Shaping an antibody against TraM

The binder covers a mostly helical patch on TraM, a transcriptional repressor from Bradyrhizobium. Two helical stretches and an adjoining loop present a mix of greasy, polar and charged side chains.

The target sequence is: MRQPELERLTIDAIREYRASVALAETARLQRLAAEAGMASCPDRRAELQRTHEHAETEHRARQLVLNSLIDRLGYVPKIPAG

The starting antibody Fv is: VH: QVQLQESGPGLVKPSETLSLTCTVSGGSISIDNFHWGWIRQPPGKGLEWIGSIYLAGTPYYNPSLKSRVTISVDTSKNQFSLKMNSMTAADTAVYYCARIHFNLLEDEDFKLVKYFDYWGQGTLVTVSS VL: QSALTQPPSVSGAPGQRVAISCTGSSADIGGDSGVHWYQQLPRTAPKLLIYGNSIRSSGVPDRFSGSQSGTSASLVITGLQPEDEADYFCQSYVLRRKVFVFGTGTKVTVL

Predicted starting complex, target first:
Amino acid sequence: MRQPELERLTIDAIREYRASVALAETARLQRLAAEAGMASCPDRRAELQRTHEHAETEHRARQLVLNSLIDRLGYVPKIPAG
Amino acid sequence: QVQLQESGPGLVKPSETLSLTCTVSGGSISIDNFHWGWIRQPPGKGLEWIGSIYLAGTPYYNPSLKSRVTISVDTSKNQFSLKMNSMTAADTAVYYCARIHFNLLEDEDFKLVKYFDYWGQGTLVTVSS
Amino acid sequence: QSALTQPPSVSGAPGQRVAISCTGSSADIGGDSGVHWYQQLPRTAPKLLIYGNSIRSSGVPDRFSGSQSGTSASLVITGLQPEDEADYFCQSYVLRRKVFVFGTGTKVTVL
């Protein structure tokens, strides 16, 4: 794969990584609020737990992809503001 | 909490092969977010990275040692291993295994950080006839 | 293989401030790389102290702080205590060469 294509893929992977962090944090906060706010039923708390675990799994997957792309690229590319 | 423990012989004869194993407990070696490394420290001296391995990927080695080092993983035993050929007295050292954490710091300047967040207790390997 | 340069030793009395420098080439420190610090108490394994230049590992007191500027990084210990007597190592990951580089180590003596 050529360097400009690798850099573009790496920038996309950084954006996907950022989105996965945000989704995992949102899912974590929703789960904690349901546990603290206390009108929620067991089924809803279980669903929020599964959503949080899925978001964490996606976050870890994006991190691995990004690590591989940055190692191959040999530098961290600048991300356009956006 | 993750713990790492080195095992293997403490004495190796010159020209022979060192074989060490690191057993990981309190967590799975199959968790994708971590890498696994070997570091050594000659008595009274500094630390030298030997090599590292990604679970599903290619191992990376210190260029000065690459010709005689092999690192491998056995996921069924939750272990990773070091083999180092052609040992000499200069290879006498405490050998550590360690977990490597990857993180991308998202401040204004993105930085890829890789560092050793948990270490084994170390095992002394002496190369002597 | 290059090592990052550290002073061989520094010393201070209890309560004082000591600073440990870590210097490398521009390929080893700065740019895309962060600097990490380890404490090694006598006859023990190293322990992660600071990562990403300035982020303290869990359980590390705030009297330990780190910074980086140019091709140099610094570990500062304020309020020096007897249990801080140890060897300290810096480390970077050099992305272009895909290698881990350790500093030469600094012995901190508490007087």

HC and LC mark the antibody's heavy and light chains, and residues without a prefix belong to TraM. Numbering runs sequentially along each chain. Every structure and outcome here is a computer prediction, not a lab measurement. Each mutant is built on and compared with the working design, the best one so far.

Which direction does predicted binding move with LC K98->E? Sharply downward. The lysine lies against D71 and hydrogen-bonds to its backbone, while the glutamate mutant has no reliable pose. Placing one acid beside another probably causes repulsion.

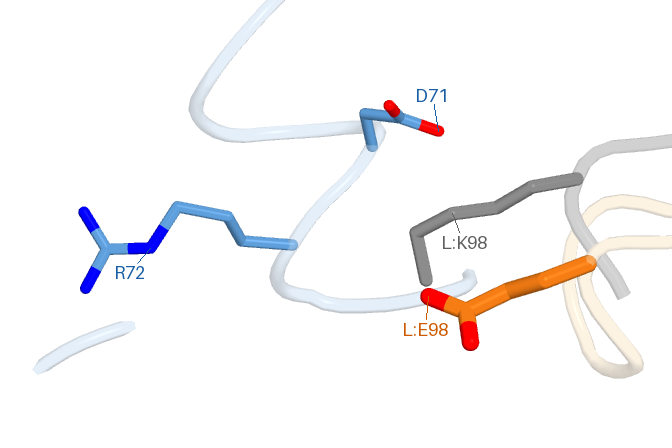
LC K98->E near D71 and R72, with the old side chain gray, the new one orange and target residues blue. Each close-up shows one of several predicted models, with close polar atoms joined by dashes; only those that persist from model to model count as bonds in the text.

Should we expect HC D32->E to leave binding intact, or change it? Leave it intact. Neither acid makes steady contact with TraM, so the extra length appears to matter little.

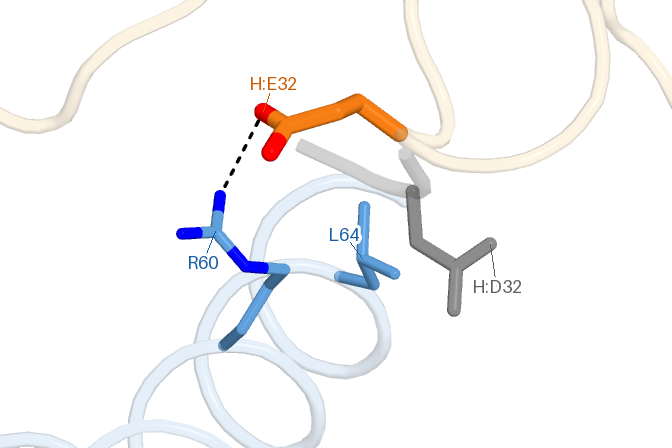
HC D32->E with R60 and L64.

Does LC D32->S cost us anything in predicted binding? No, it holds. Aspartate rests on Y75 and V76 and hydrogen-bonds to the V76 backbone. Serine only touches V76, but HC N103 gains a hydrogen bond to Q63, which may offset this and a few losses elsewhere. The working design stays as it is.

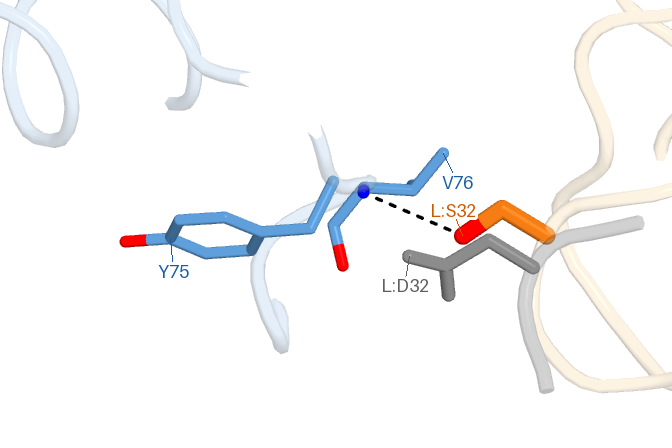
LC D32->S beside Y75 and V76.

What is the impact of HC D32->N + HC Y54->S + LC L95->A? Predicted binding strength decreases, and the pose becomes uncertain. Of the original residues, only LC L95 has steady contacts, with I70, D71, G74 and Y75. Shrinking it is a plausible cause, though this mutant cannot isolate it.

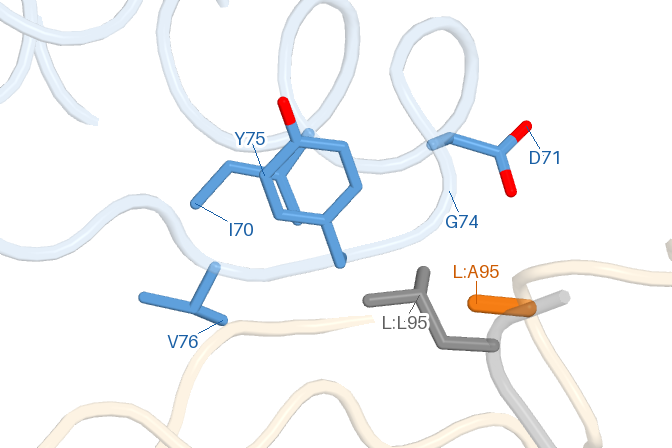
LC L95->A with I70, D71, G74, Y75 and V76.

Which way does modelled binding move with HC Y54->T + HC F102->S + LC L95->V? It stays flat. HC 54 remains out of steady contact. Serine gives up the phenylalanine's packing and backbone hydrogen bond at Q63 and only grazes N67, while valine keeps just G74. HC F110 picks up Y17, but the contacts don't really explain this tolerance. We carry none of these forward.

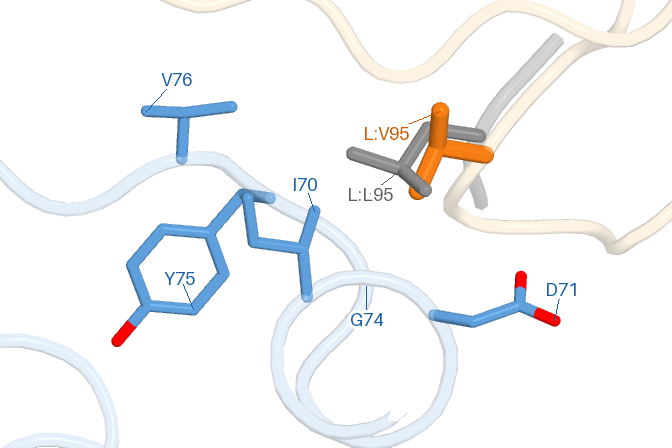
LC L95->V with I70, D71, G74, Y75 and V76.

Should we expect HC F102->W to preserve binding, or change it? Change it, for the better. Tryptophan loses the backbone hydrogen bond to Q63 but lies across Q63, N67 and now L66. Its broader ring probably covers the helix more fully, even though HC K114 and LC Y93 lose hydrogen bonds. This becomes the working design.

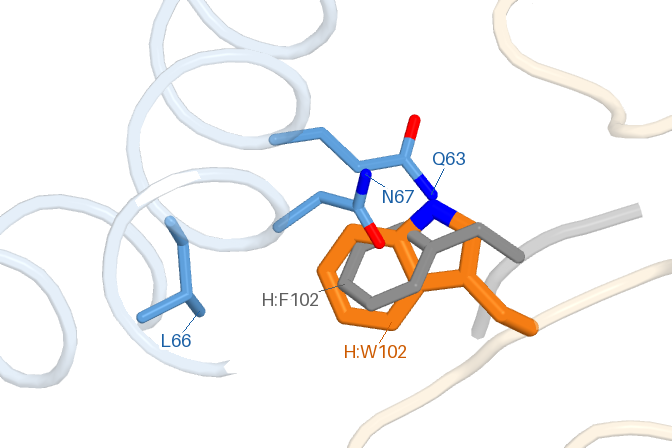
HC F102->W against Q63, L66 and N67.

Does HC L104->F cost any predicted binding? No, it gains. In the working design, leucine touches I14, L66, I70 and V76. Phenylalanine keeps L66 and I70 and trades the others for Y17, Q63 and N67, so an aromatic ring seems well suited to bridging the two helical stretches. Nearby, HC W102 shifts from L66 to L64, and HC N103 hydrogen-bonds to Q63. We keep this mutation too.

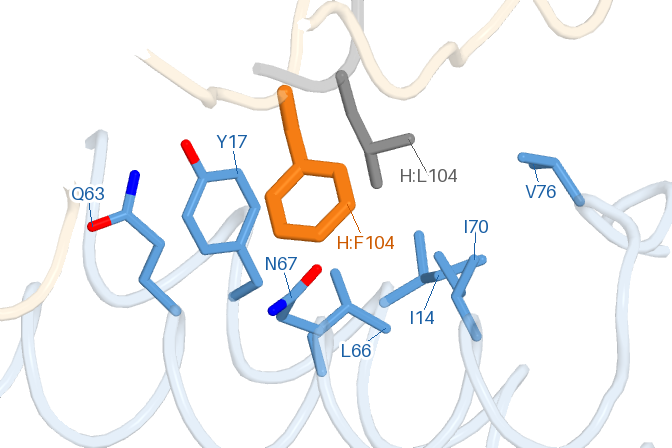
HC L104->F among I14, Y17, Q63, L66, N67, I70 and V76.

What does HC D32->S + HC Y54->K + LC D32->I do to binding strength? In the prediction, it is essentially unaffected. HC 32 still touches L64, and HC 54 swaps a glancing contact with L64 for one with D71. Isoleucine cannot hydrogen-bond through its side chain and loses steady contact with V76, suggesting that this attachment is dispensable. The working design is unchanged.

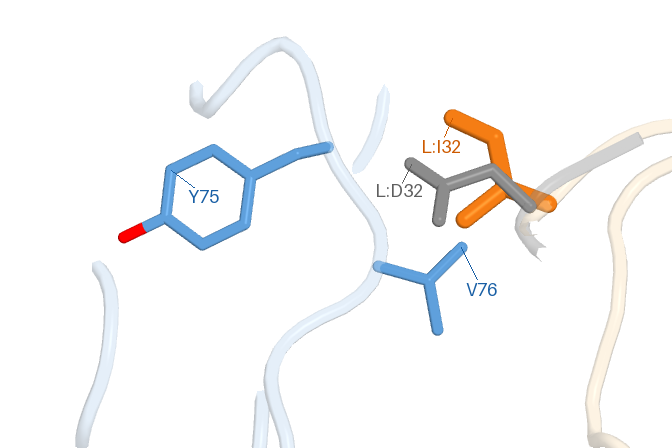
LC D32->I near Y75 and V76.

Where does computed binding go with HC Y60->L + HC N103->V + HC F104->S? Steeply downward. Leucine loses the tyrosine's hydrogen bond to D71, and valine loses the asparagine's to Q63. Serine merely brushes Y17 and Q63 where the ring fitted snugly. Any of these losses could contribute.

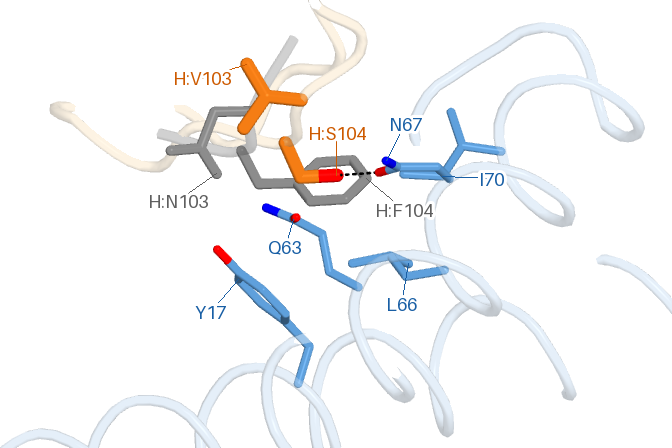
HC F104->S + HC N103->V with Y17, Q63, L66, N67 and I70.

Is HC W102->R expected to leave binding intact, or change it? Change it, for the worse. Tryptophan covers Q63, L64 and N67, whereas arginine keeps only N67. The salt bridge from LC K98 to D71 also disappears. Since serine was tolerated here in an earlier combination, arginine's charge may matter alongside the lost ring.

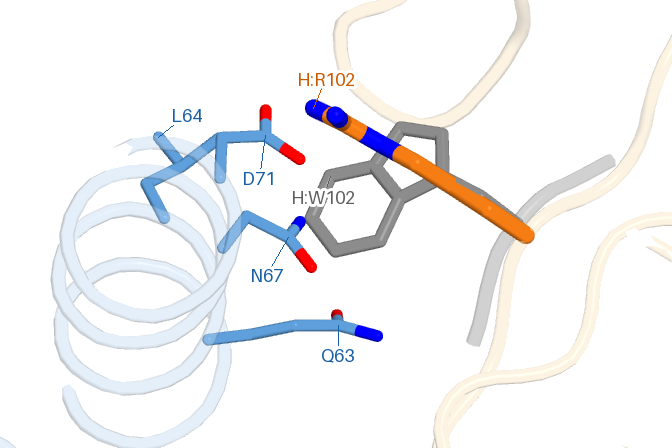
HC W102->R with Q63, L64, N67 and D71.

Does HC E106->P cost us predicted binding? Yes, a great deal. Glutamate forms a salt bridge with R18, while proline makes no steady contact, and LC K98 again loses its salt bridge. Proline also constrains the backbone, so a distorted loop may add to the effect of the missing charge.

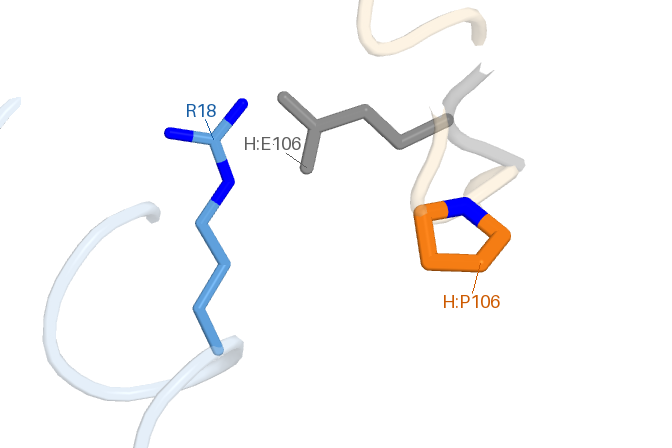
HC E106->P near R18.

How does LC K98->R affect modelled binding strength? It is about the same. Arginine preserves both the salt bridge and the backbone hydrogen bond with D71, and adds a hydrogen bond to the R72 backbone. Set beside the glutamate mutant, this suggests that positive charge is what counts. Lysine stays.

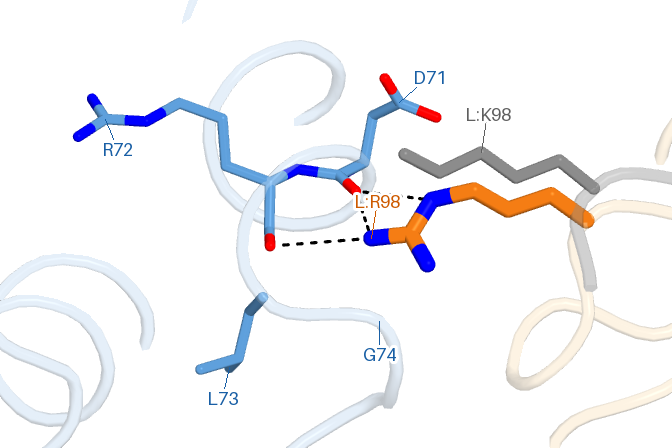
LC K98->R with D71, R72, L73 and G74.

Which direction does predicted binding move with LC D32->S, now that HC W102 and HC F104 are in place? Nowhere; it stays level. Serine again touches V76 without the backbone hydrogen bond, which appears to contribute little. We retain the aspartate.

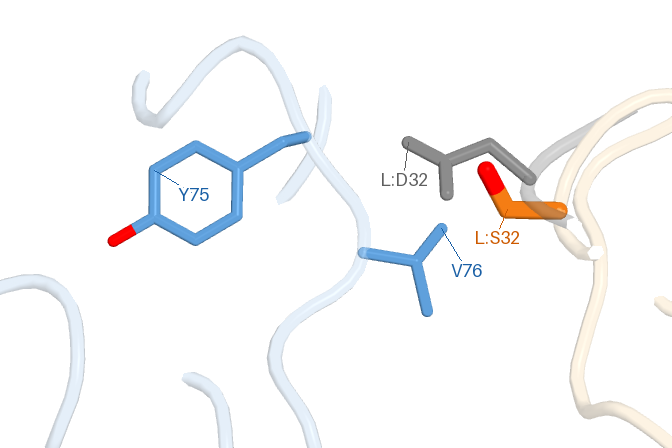
LC D32->S next to Y75 and V76.

Should we expect HC Y60->D + HC F110->W + LC L95->Q to preserve binding, or change it? Change it, much for the worse. Aspartate loses the hydrogen bond to D71 and may repel that acid. At HC 110, contacts with I14, Y17, L66 and V76 give way to R18 and I79. Glutamine keeps I70 but loses G74 and Y75. The whole pose shifts, and no single mutation can be blamed.

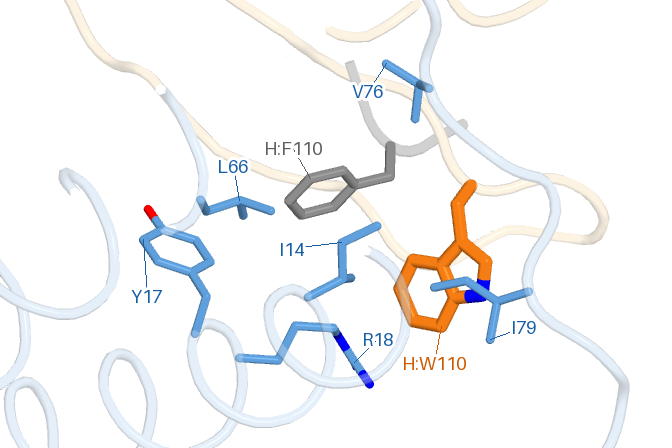
HC F110->W with I14, Y17, R18, L66, V76 and I79.

Does HC H101->Y + HC D107->G + LC Y93->I cost anything in predicted binding? No, it improves. None of these positions steadily touches TraM before or after. Elsewhere, HC D109 gains a salt bridge with K78, while LC L95 lets go of I70 and G74. The loops may settle differently, but the contacts don't reveal which mutation helps. All three join the working design.

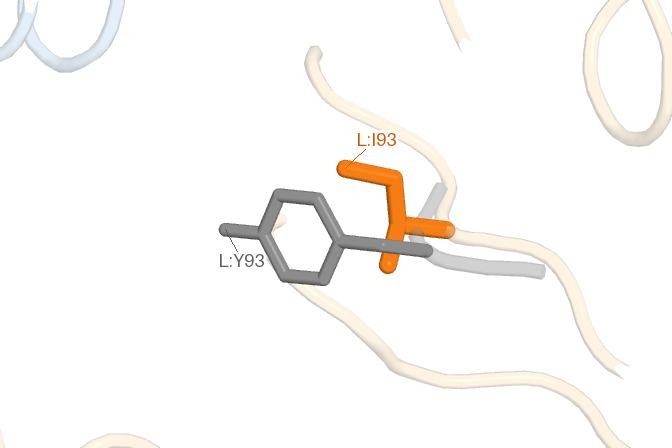
LC Y93->I, with no target residue close enough to be drawn.

The best design overall therefore carries HC H101->Y + HC F102->W + HC L104->F + HC D107->G + LC Y93->I. It is predicted to bind far better than the start, with a confidently modelled interface.

Its sequence is: VH: QVQLQESGPGLVKPSETLSLTCTVSGGSISIDNFHWGWIRQPPGKGLEWIGSIYLAGTPYYNPSLKSRVTISVDTSKNQFSLKMNSMTAADTAVYYCARIYWNFLEGEDFKLVKYFDYWGQGTLVTVSS VL: QSALTQPPSVSGAPGQRVAISCTGSSADIGGDSGVHWYQQLPRTAPKLLIYGNSIRSSGVPDRFSGSQSGTSASLVITGLQPEDEADYFCQSIVLRRKVFVFGTGTKVTVL

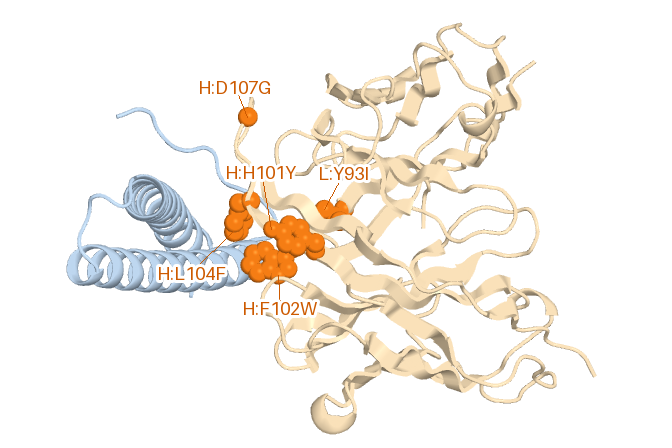
The final complex, with TraM pale blue, the binder pale orange and side chains that differ from the start as orange spheres.

So what does TraM want? The predictions favor an aromatic core in the third HC binding loop: tryptophan at HC 102 over Q63, L64 and N67, and phenylalanine at HC 104 spanning Y17, L66 and I70. HC F110 extends this cover to I14. Around the core they favor complementary charges, with lysine or arginine at LC 98 facing D71, HC E106 facing R18 and possibly HC D109 facing K78. The hydrogen bonds from HC Y60 to D71 and HC N103 to Q63 look worth keeping, though neither was tested alone.

HC 32, HC 54 and LC 32 appear more forgiving. The predictions argue against an acid beside D71, arginine at HC 102 and proline at HC 106, and suggest caution with combinations that strip the core's packing and its neighboring hydrogen bonds together.